# Designing a minibinder for Halobacillus 8-oxo-dGTP diphosphatase

The target is 8-oxo-dGTP diphosphatase from Halobacillus.

Target sequence: MDIGYTICFIKRDEEVLLLNRNSPPVQGMWNGVGGKMEKGETPLSSVQREVAEETNLFLDENLFQYKGTISWAIDGERAGGMEAFIVNIDDDGLYPTPVQIDEGILAWKDVSWILEKNNHGVSPMIPYYLHTLLNKKQEVHHHFTVHHGKIIEYIKGEERMHVVVP

Starting binder sequence: MLRKVSFEDLGLTVDVYPANGEQISPADVELYQDDDDPDPNRYYVYFEDDGVRHVYKARLVRR

This is the structural model for those sequences.
């Protein structure tokens, strides 16, 4: 499986900075900031570069928390994936949105809005994995099987089960 | 090969929350173990939500 992309969700209070893309992939939908890793980059150096380029936020490497992978298999033909990162920043009011950039429009979006059932405004995989990305310390791998444009299977691993002794 | 197992036979309870935060009824959740997996604590938790099959790869952690 070729994990060739990075994605970053920058969180401030109960909001996440999302990009509504004006071109594929996921054109016209809200998504995390990120892109294709360039030759010679680590996932960390790639995500730091993409955040700086797309948002003009020049964030120190130690602020990026690696959270695992998001991968997919589309129609049994196309496989891919992203290395996923979270950044938490202070809510000091210094980054007003909306912001127009070459790639589209940046805006702070409420986590509660992003996660609403049947939210067709966000990239369709996000509601499956974002809560885990934001709230779990562990690196978790998320895999999607897509058939004719629809998610048909979601695999999340690995979870810890606890025995409750009566 | 995946083999269905019983929560009660294992003395387990498990809480399952899909991505939207709504708890799935334990009656709608199936648990499997892979006979070919050397890790005796690895399980697969299955449920469906809105026509999407969910599989959580889980590891038993005793408390």
């Amino acid at each position: 499986m070729d994990i060739g992309y990075t994605i970053c969700f920058i969180k401030r209070d109960e909001e996440v900075l999302l990009l509504n893309r004006n071109s594929p992939p996921v054109q016209g939908m809200w998504n995390g900031v990120g892109g294709k890793m360039e030759k010679g980059e680590t996932p960390l150096s790639s995500v730091q570069r993409e955040v700086a380029e797309e948002t003009n936020l020049f964030l120190d490497e130690n602020l990026f928390q690696y959270k695992g992978t998001i991968s997919w298999a589309i129609d049994g033909e196309r496989a891919g994936g992203m290395e996923a990162f979270i950044v938490n920043i202070d809510d000091d009011g210094l980054y007003p949105t909306p912001v127009q950039i070459d790639e589209g429009i940046l805006a702070w979006k409420d986590v509660s809005w992003i996660l609403e059932k049947n939210n067709h405004g966000v990239s369709p995989m996000i509601p499956y994995y974002l809560h885990t990305l934001l709230n779990k310390k562990q690196e978790v791998h998320h895999h999607f099987t897509v058939h004719h444009g629809k998610i048909i299977e979601y695999i999340k691993g690995e979870e810890r089960m606890h025995v409750v002794v009566p | 090969m995946l083999r269905k197992v019983s929560f009660e036979d294992l003395g387990l309870t498990v809480d399952v929350y899909p991505a939207n935060g709504e708890q799935i009824s334990p009656a709608d959740v199936e648990l499997y173990q892979d006979d070919d997996d050397p890790d005796p604590n690895r399980y697969y938790v299955y449920f469906e939500d809105d026509g999407v099959r969910h599989v959580y790869k889980a590891r038993l952690v005793r408390r």

All structures here are computed rather than measured, so read every effect on binding as a prediction.

## The middle of the binder's fourth strand

Q: Binder Ala58 rests against target Glu159 and Met161. Is the alanine 58 to tyrosine mutant predicted to bind worse than the starting design?

A: No, it is better, and it becomes the template, the best design so far and the basis for further changes. Tyr58 contacts target Glu158 and Met161, while binder Leu31 and Tyr43 lose touch with Met161. The ring probably covers the nonpolar methionine more fully than a methyl group can.

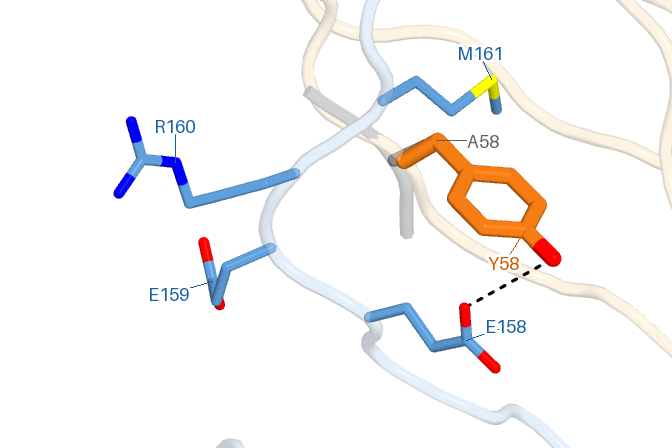
Alanine 58 (gray) to tyrosine (orange), with target Glu158, Glu159 and Met161 (blue). These views use one predicted model apiece and draw its polar contacts as dashes; the text goes by what most predictions agree on, which may be fewer bonds.

Q: Binder Lys57 touches target Ile155 and forms backbone hydrogen bonds with Lys156 and Glu158. What consequence does lysine 57 to asparagine have for binding?

A: Predicted binding becomes weaker. Asn57 pairs with the backbone of target Lys156 and Glu159 and touches Glu158 instead of Ile155. Asparagine's low preference for strands may be the cause.

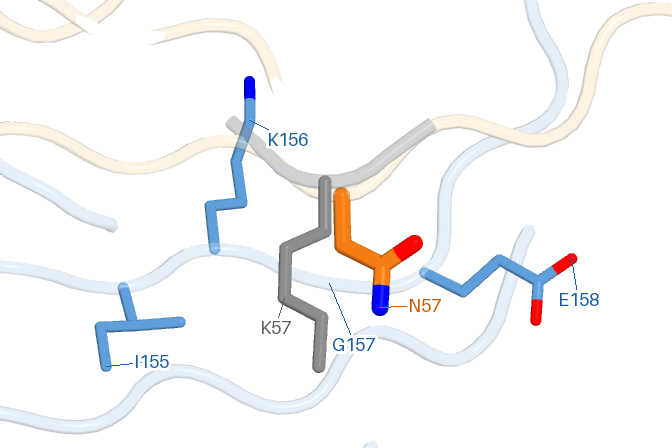
Lysine 57 to asparagine, with target Ile155 through Glu158.

Q: Binder Gly51, in a loop, grazes target Ile152, and Leu60 lies against target Met161 and Val163. How do glycine 51 to leucine and leucine 60 to phenylalanine look for binding?

A: Very poor; predicted binding deteriorates sharply, and no reliable bound arrangement emerges. The loop may need glycine's flexibility, but this mutant cannot separate the two changes.

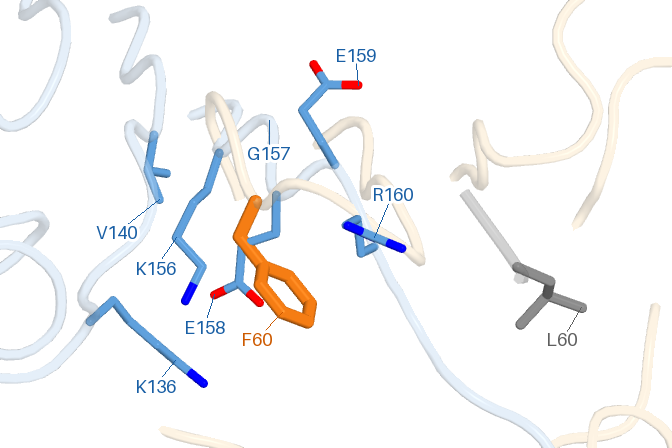
Leucine 60 to phenylalanine, overlaid on the template's pose, with target Lys136, Val140 and Lys156 through Arg160.

Q: Binder Arg42, on the third strand, just reaches target Glu158, while Tyr58 contacts Glu158 and Met161. Is the mutant with arginine 42 to isoleucine and tyrosine 58 to histidine worse than the template?

A: No, its predicted binding is about equivalent, and the template stays. His58 still covers target Met161, and binder Arg59 gains a salt bridge to Glu158, perhaps offsetting packing lost elsewhere.

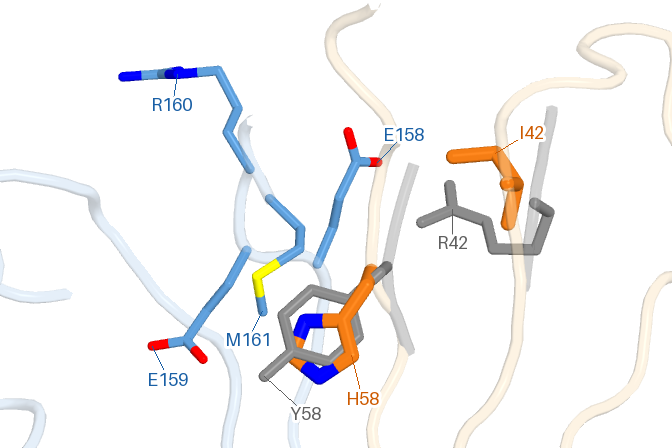
Tyrosine 58 to histidine and arginine 42 to isoleucine, with target Glu158 through Met161.

Q: Binder Lys57 leans on target Ile155. What does lysine 57 to histidine do to binding?

A: Little; predicted binding is essentially unchanged. The binder shifts, and His57 meets target Lys156, Gly157, Glu159 and Met161. A new salt bridge from binder Asp15 to target Lys136 may help balance lost contacts, including Tyr58's with Met161.

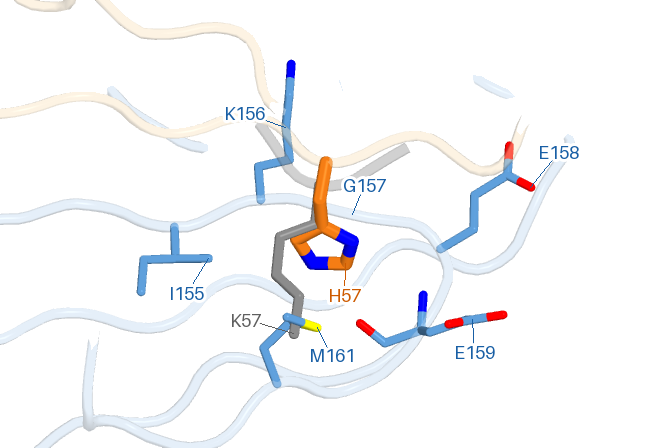
Lysine 57 to histidine, with target Ile155 through Glu159 and Met161.

## Along the paired strands

Q: Binder Tyr56 touches target Lys156, and Val61 touches target Arg160 while pairing with Met161's backbone. How do tyrosine 56 to arginine and valine 61 to threonine look?

A: Poor; predicted binding deteriorates. Arg56 brings a positive charge near target Lys156, and Thr61 leaves Arg160, though it adds a backbone bond to Val163. Repulsion, lost packing or both could be responsible.

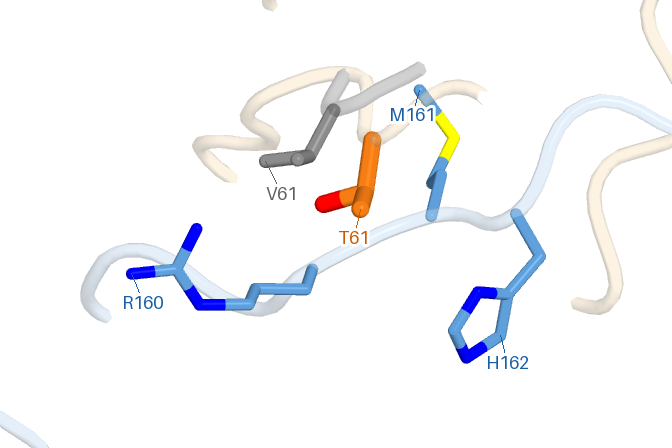
Valine 61 to threonine, with target Arg160, Met161 and His162.

Q: Binder loop residue Ala19 contacts target Pro127 and Tyr128, and Arg59 pairs with target Met161's backbone. Is the mutant with alanine 19 to proline and arginine 59 to histidine worse than the template?

A: No, it is predicted to bind better, and both changes carry forward. Pro19 keeps target Tyr128, while His59 touches Glu158 and pairs with both Glu159 and Met161. Binder Arg63 also gains a backbone bond to target Val163. More extensive strand pairing may explain the gain, though neither change is tested alone.

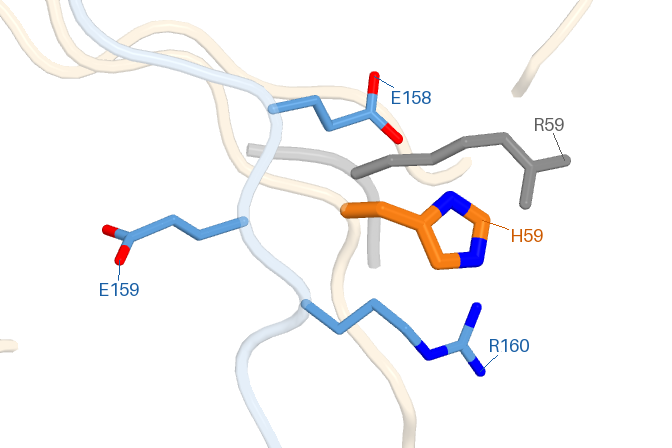
Arginine 59 to histidine, with target Glu158, Glu159 and Arg160.

Q: Binder Lys57 now touches target Glu158 and pairs with Lys156 and Glu159. Binder Val61 touches target Arg160 and His162 and pairs with Met161 and Val163. What follows from lysine 57 to asparagine plus valine 61 to threonine?

A: Computed binding becomes weaker. The binder moves, Asn57 loses its bond to target Glu159, and Thr61 has no lasting contact. The end of the strand probably peels away.

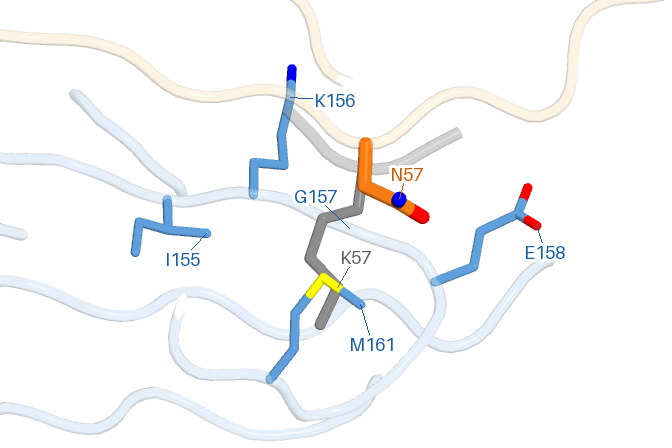
Lysine 57 to asparagine, with target Ile155 through Glu158 and Met161.

Q: Binder Tyr58 and Leu60 both contact target Met161, and Tyr58 also meets Glu159. How do tyrosine 58 to glutamine and leucine 60 to lysine look?

A: Poor; modelled binding deteriorates. The binder shifts, and neither new residue holds a steady contact. Two polar side chains likely make a poor cover for the methionine.

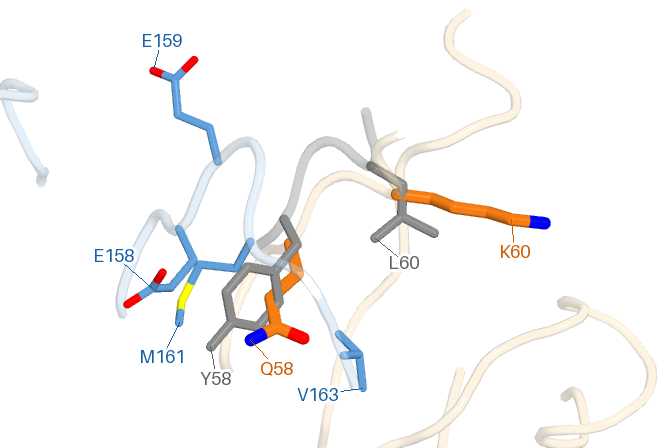
Tyrosine 58 to glutamine and leucine 60 to lysine, with target Glu158, Glu159, Met161 and Val163.

Q: Binder Pro19 rests on target Tyr128, and Tyr58 on target Glu159 and Met161. Is the mutant with proline 19 to alanine and tyrosine 58 to isoleucine worse than the template?

A: No, it is predicted to be about equivalent and is not adopted. Ala19 keeps target Tyr128 and Ile58 keeps Met161, suggesting that neither the proline nor the aromatic ring is essential.

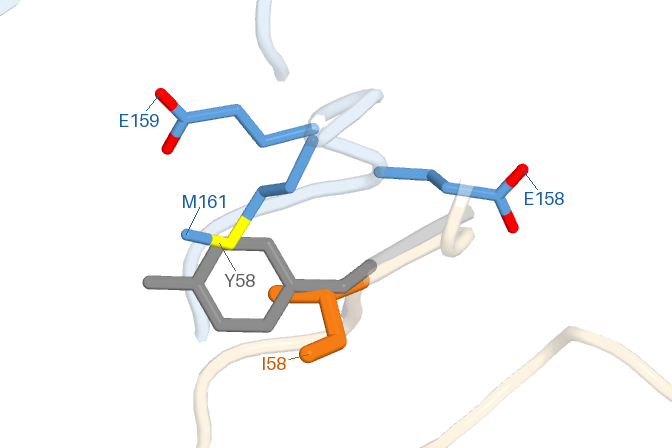
Tyrosine 58 to isoleucine, with target Glu158, Glu159 and Met161.

## The loops, strand and tail

Q: Binder Asn20 hydrogen-bonds to target Leu115's backbone, and Asp50 forms a salt bridge with target Lys117. What consequence do asparagine 20 to tyrosine and aspartate 50 to tryptophan have?

A: Predicted binding becomes weaker. Tyr20 lies against target Pro127 and Trp50 against Lys117. This packing apparently fails to repay the lost polar contacts.

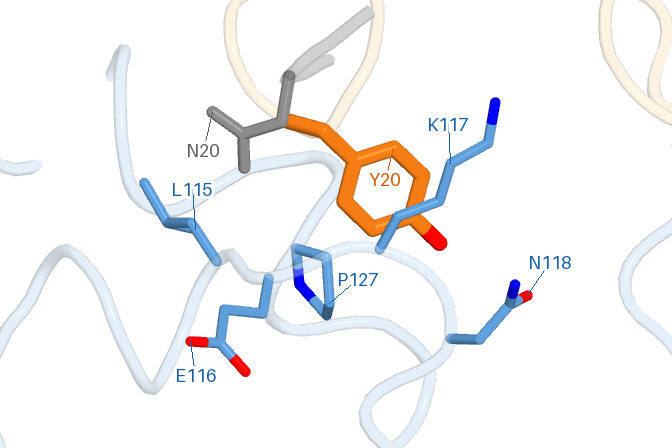
Asparagine 20 to tyrosine, with target Leu115, Lys117 and Pro127.

Q: Binder Lys57 pairs with target Lys156 and Glu159 and touches Glu158. How does lysine 57 to asparagine look by itself on this template?

A: Very poor; predicted binding falls steeply, and the binder cannot be placed with confidence. A poor strand former in the middle of the pairing is again a plausible cause.

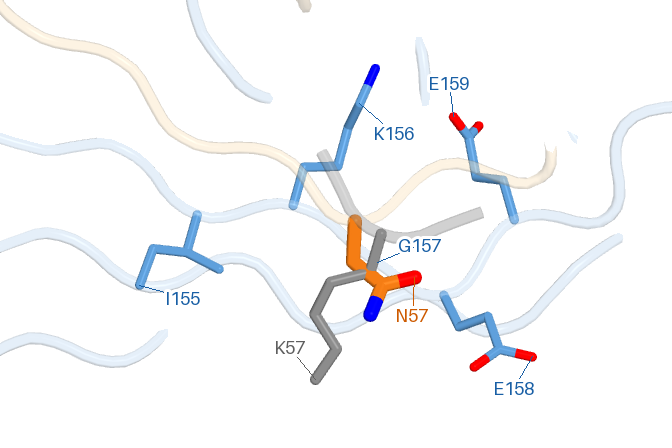
Lysine 57 to asparagine, overlaid on the template's pose, with target Ile155 through Glu159.

Q: Binder Asp50 bridges to target Lys117. In the binder's tail, Arg63 touches and hydrogen-bonds to target His162 and pairs with Val163 and Val165. Is the mutant with aspartate 50 to glutamine and arginine 63 to serine worse than the template?

A: No, expected binding is about equivalent, so the template stands. Gln50 only brushes target Lys117 and Asn118, and Ser63 bonds to Val163's backbone. Both original charges seem dispensable.

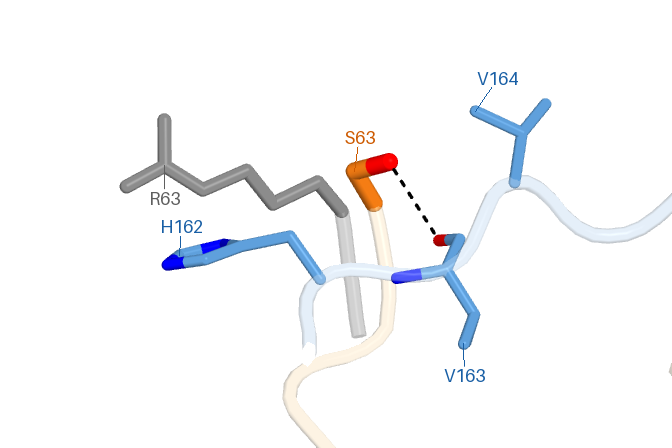
Arginine 63 to serine, with target His162, Val163 and Val164.

Q: Binder Asp50 meets target Lys117, and Leu60 meets target Met161. What do aspartate 50 to tryptophan and leucine 60 to phenylalanine do to binding?

A: Predicted binding is essentially unchanged, and neither is kept. Trp50 rests on target Lys117, and Phe60 spans Met161 and Val163. Their tolerance here suggests, without proving, that binder Leu51 and Tyr20 cause the losses in the earlier pairs.

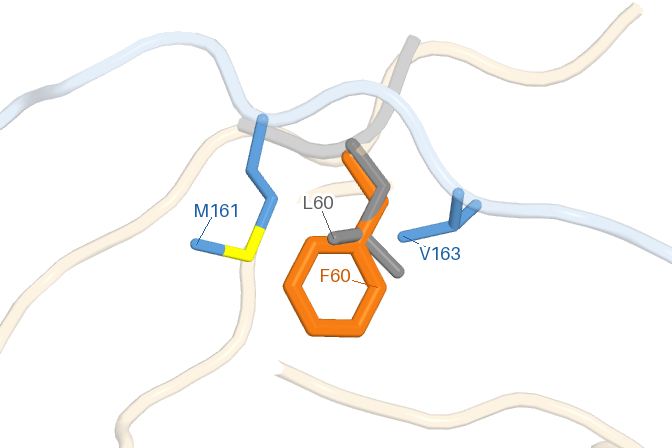
Leucine 60 to phenylalanine, with target Met161 and Val163.

Q: Binder Arg63 engages target His162, Val163 and Val165. How does arginine 63 to glutamine look?

A: Unremarkable, with predicted binding about unchanged and the template retained. Gln63 keeps only the backbone bond to target Val163, so the other contacts probably add little.

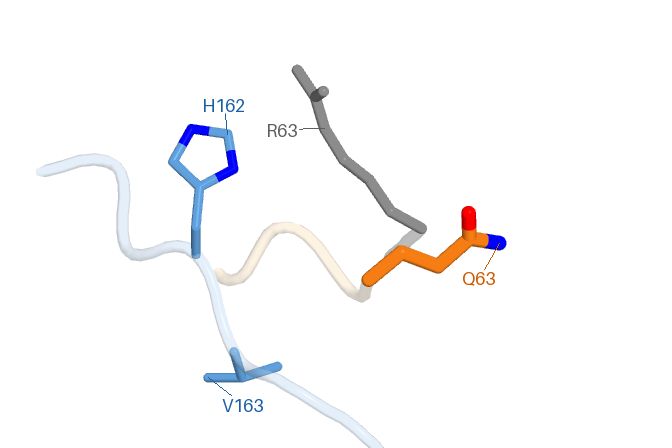
Arginine 63 to glutamine, with target His162 and Val163.

## The target's tyrosine patch and the far end of the strand

Q: Binder His54 sits against target Tyr128, and Arg63 against target His162. Is the mutant with histidine 54 to tryptophan and arginine 63 to tyrosine worse than the template?

A: Yes, it is predicted to be far worse, with no dependable complex. Since position 63 tolerates other changes, tryptophan's bulk is the likelier cause, though it is not isolated.

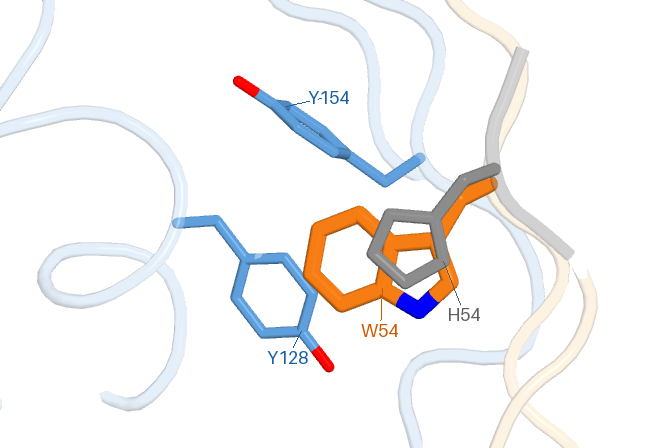
Histidine 54 to tryptophan, overlaid on the template's pose, with target Tyr128 and Tyr154.

Q: Binder Arg42 forms a salt bridge with target Glu158, and Val61 contacts target Arg160 and His162. What consequence do arginine 42 to glutamate and valine 61 to phenylalanine have?

A: Modelled binding becomes weaker. Phe61 preserves valine's contacts, whereas Glu42 puts a negative charge beside target Glu158. Turning attraction into repulsion is the more likely explanation.

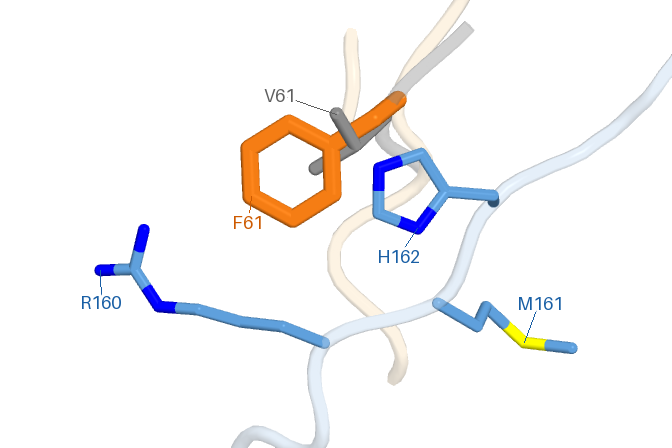
Valine 61 to phenylalanine, with target Arg160, Met161 and His162.

Q: Binder His54 touches target Tyr128, and Arg63 engages target His162, Val163 and Val165. How do histidine 54 to phenylalanine and arginine 63 to glutamine look?

A: Promising: predicted binding improves, and both changes are kept. Phe54 contacts target Tyr128 and Tyr154, while Gln63 pairs with Val163. Gln63 alone is neutral on the same template, so the credit points to Phe54, whose nonpolar ring probably suits the two tyrosines without tryptophan's bulk.

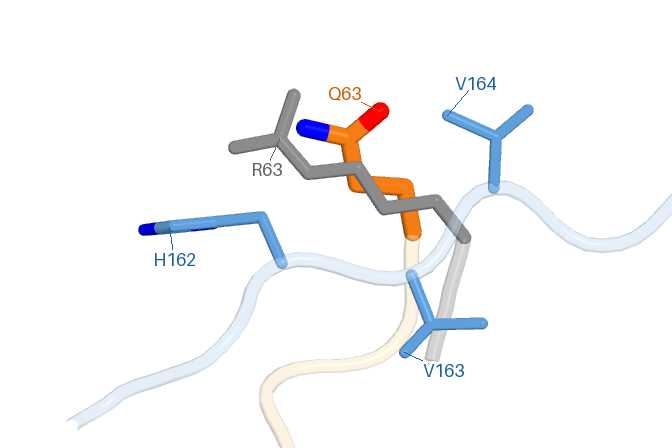
Arginine 63 to glutamine, with target His162, Val163 and Val164.

## The whole interface

This last mutant is the best overall and is predicted to bind far better than the starting design, with a confidently modelled interface. It carries Pro19, Phe54, Tyr58, His59 and Gln63.

Final binder sequence: MLRKVSFEDLGLTVDVYPPNGEQISPADVELYQDDDDPDPNRYYVYFEDDGVRFVYKYHLVRQ

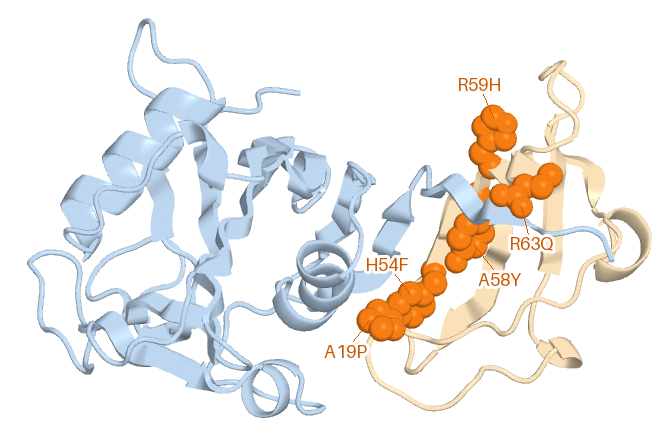
The final complex, with the target pale blue, the binder pale orange and side chains that differ from the start as orange spheres.

The predictions favor a binder strand whose residues 53, 55, 57, 59 and 61 pair backbone to backbone with the target from Ile152 to Val163. Lysine or histidine serves at binder position 57, histidine at 59 and valine at 61. The intervening side chains supply packing: phenylalanine at 54 for target Tyr128 and Tyr154, tyrosine at 56 for target Tyr154 and Lys156, and rings or sizeable nonpolar groups at 58 and 60 for target Met161. Binder positions 50 and 63 appear more forgiving.

The predictions most clearly disfavor asparagine at 57. Evidence from paired changes also argues against tryptophan at 54, flexible polar residues at 58 and 60 together, threonine at 61, bulky replacements for binder Asn20 or Gly51, and like charges beside target Lys156 or Glu158.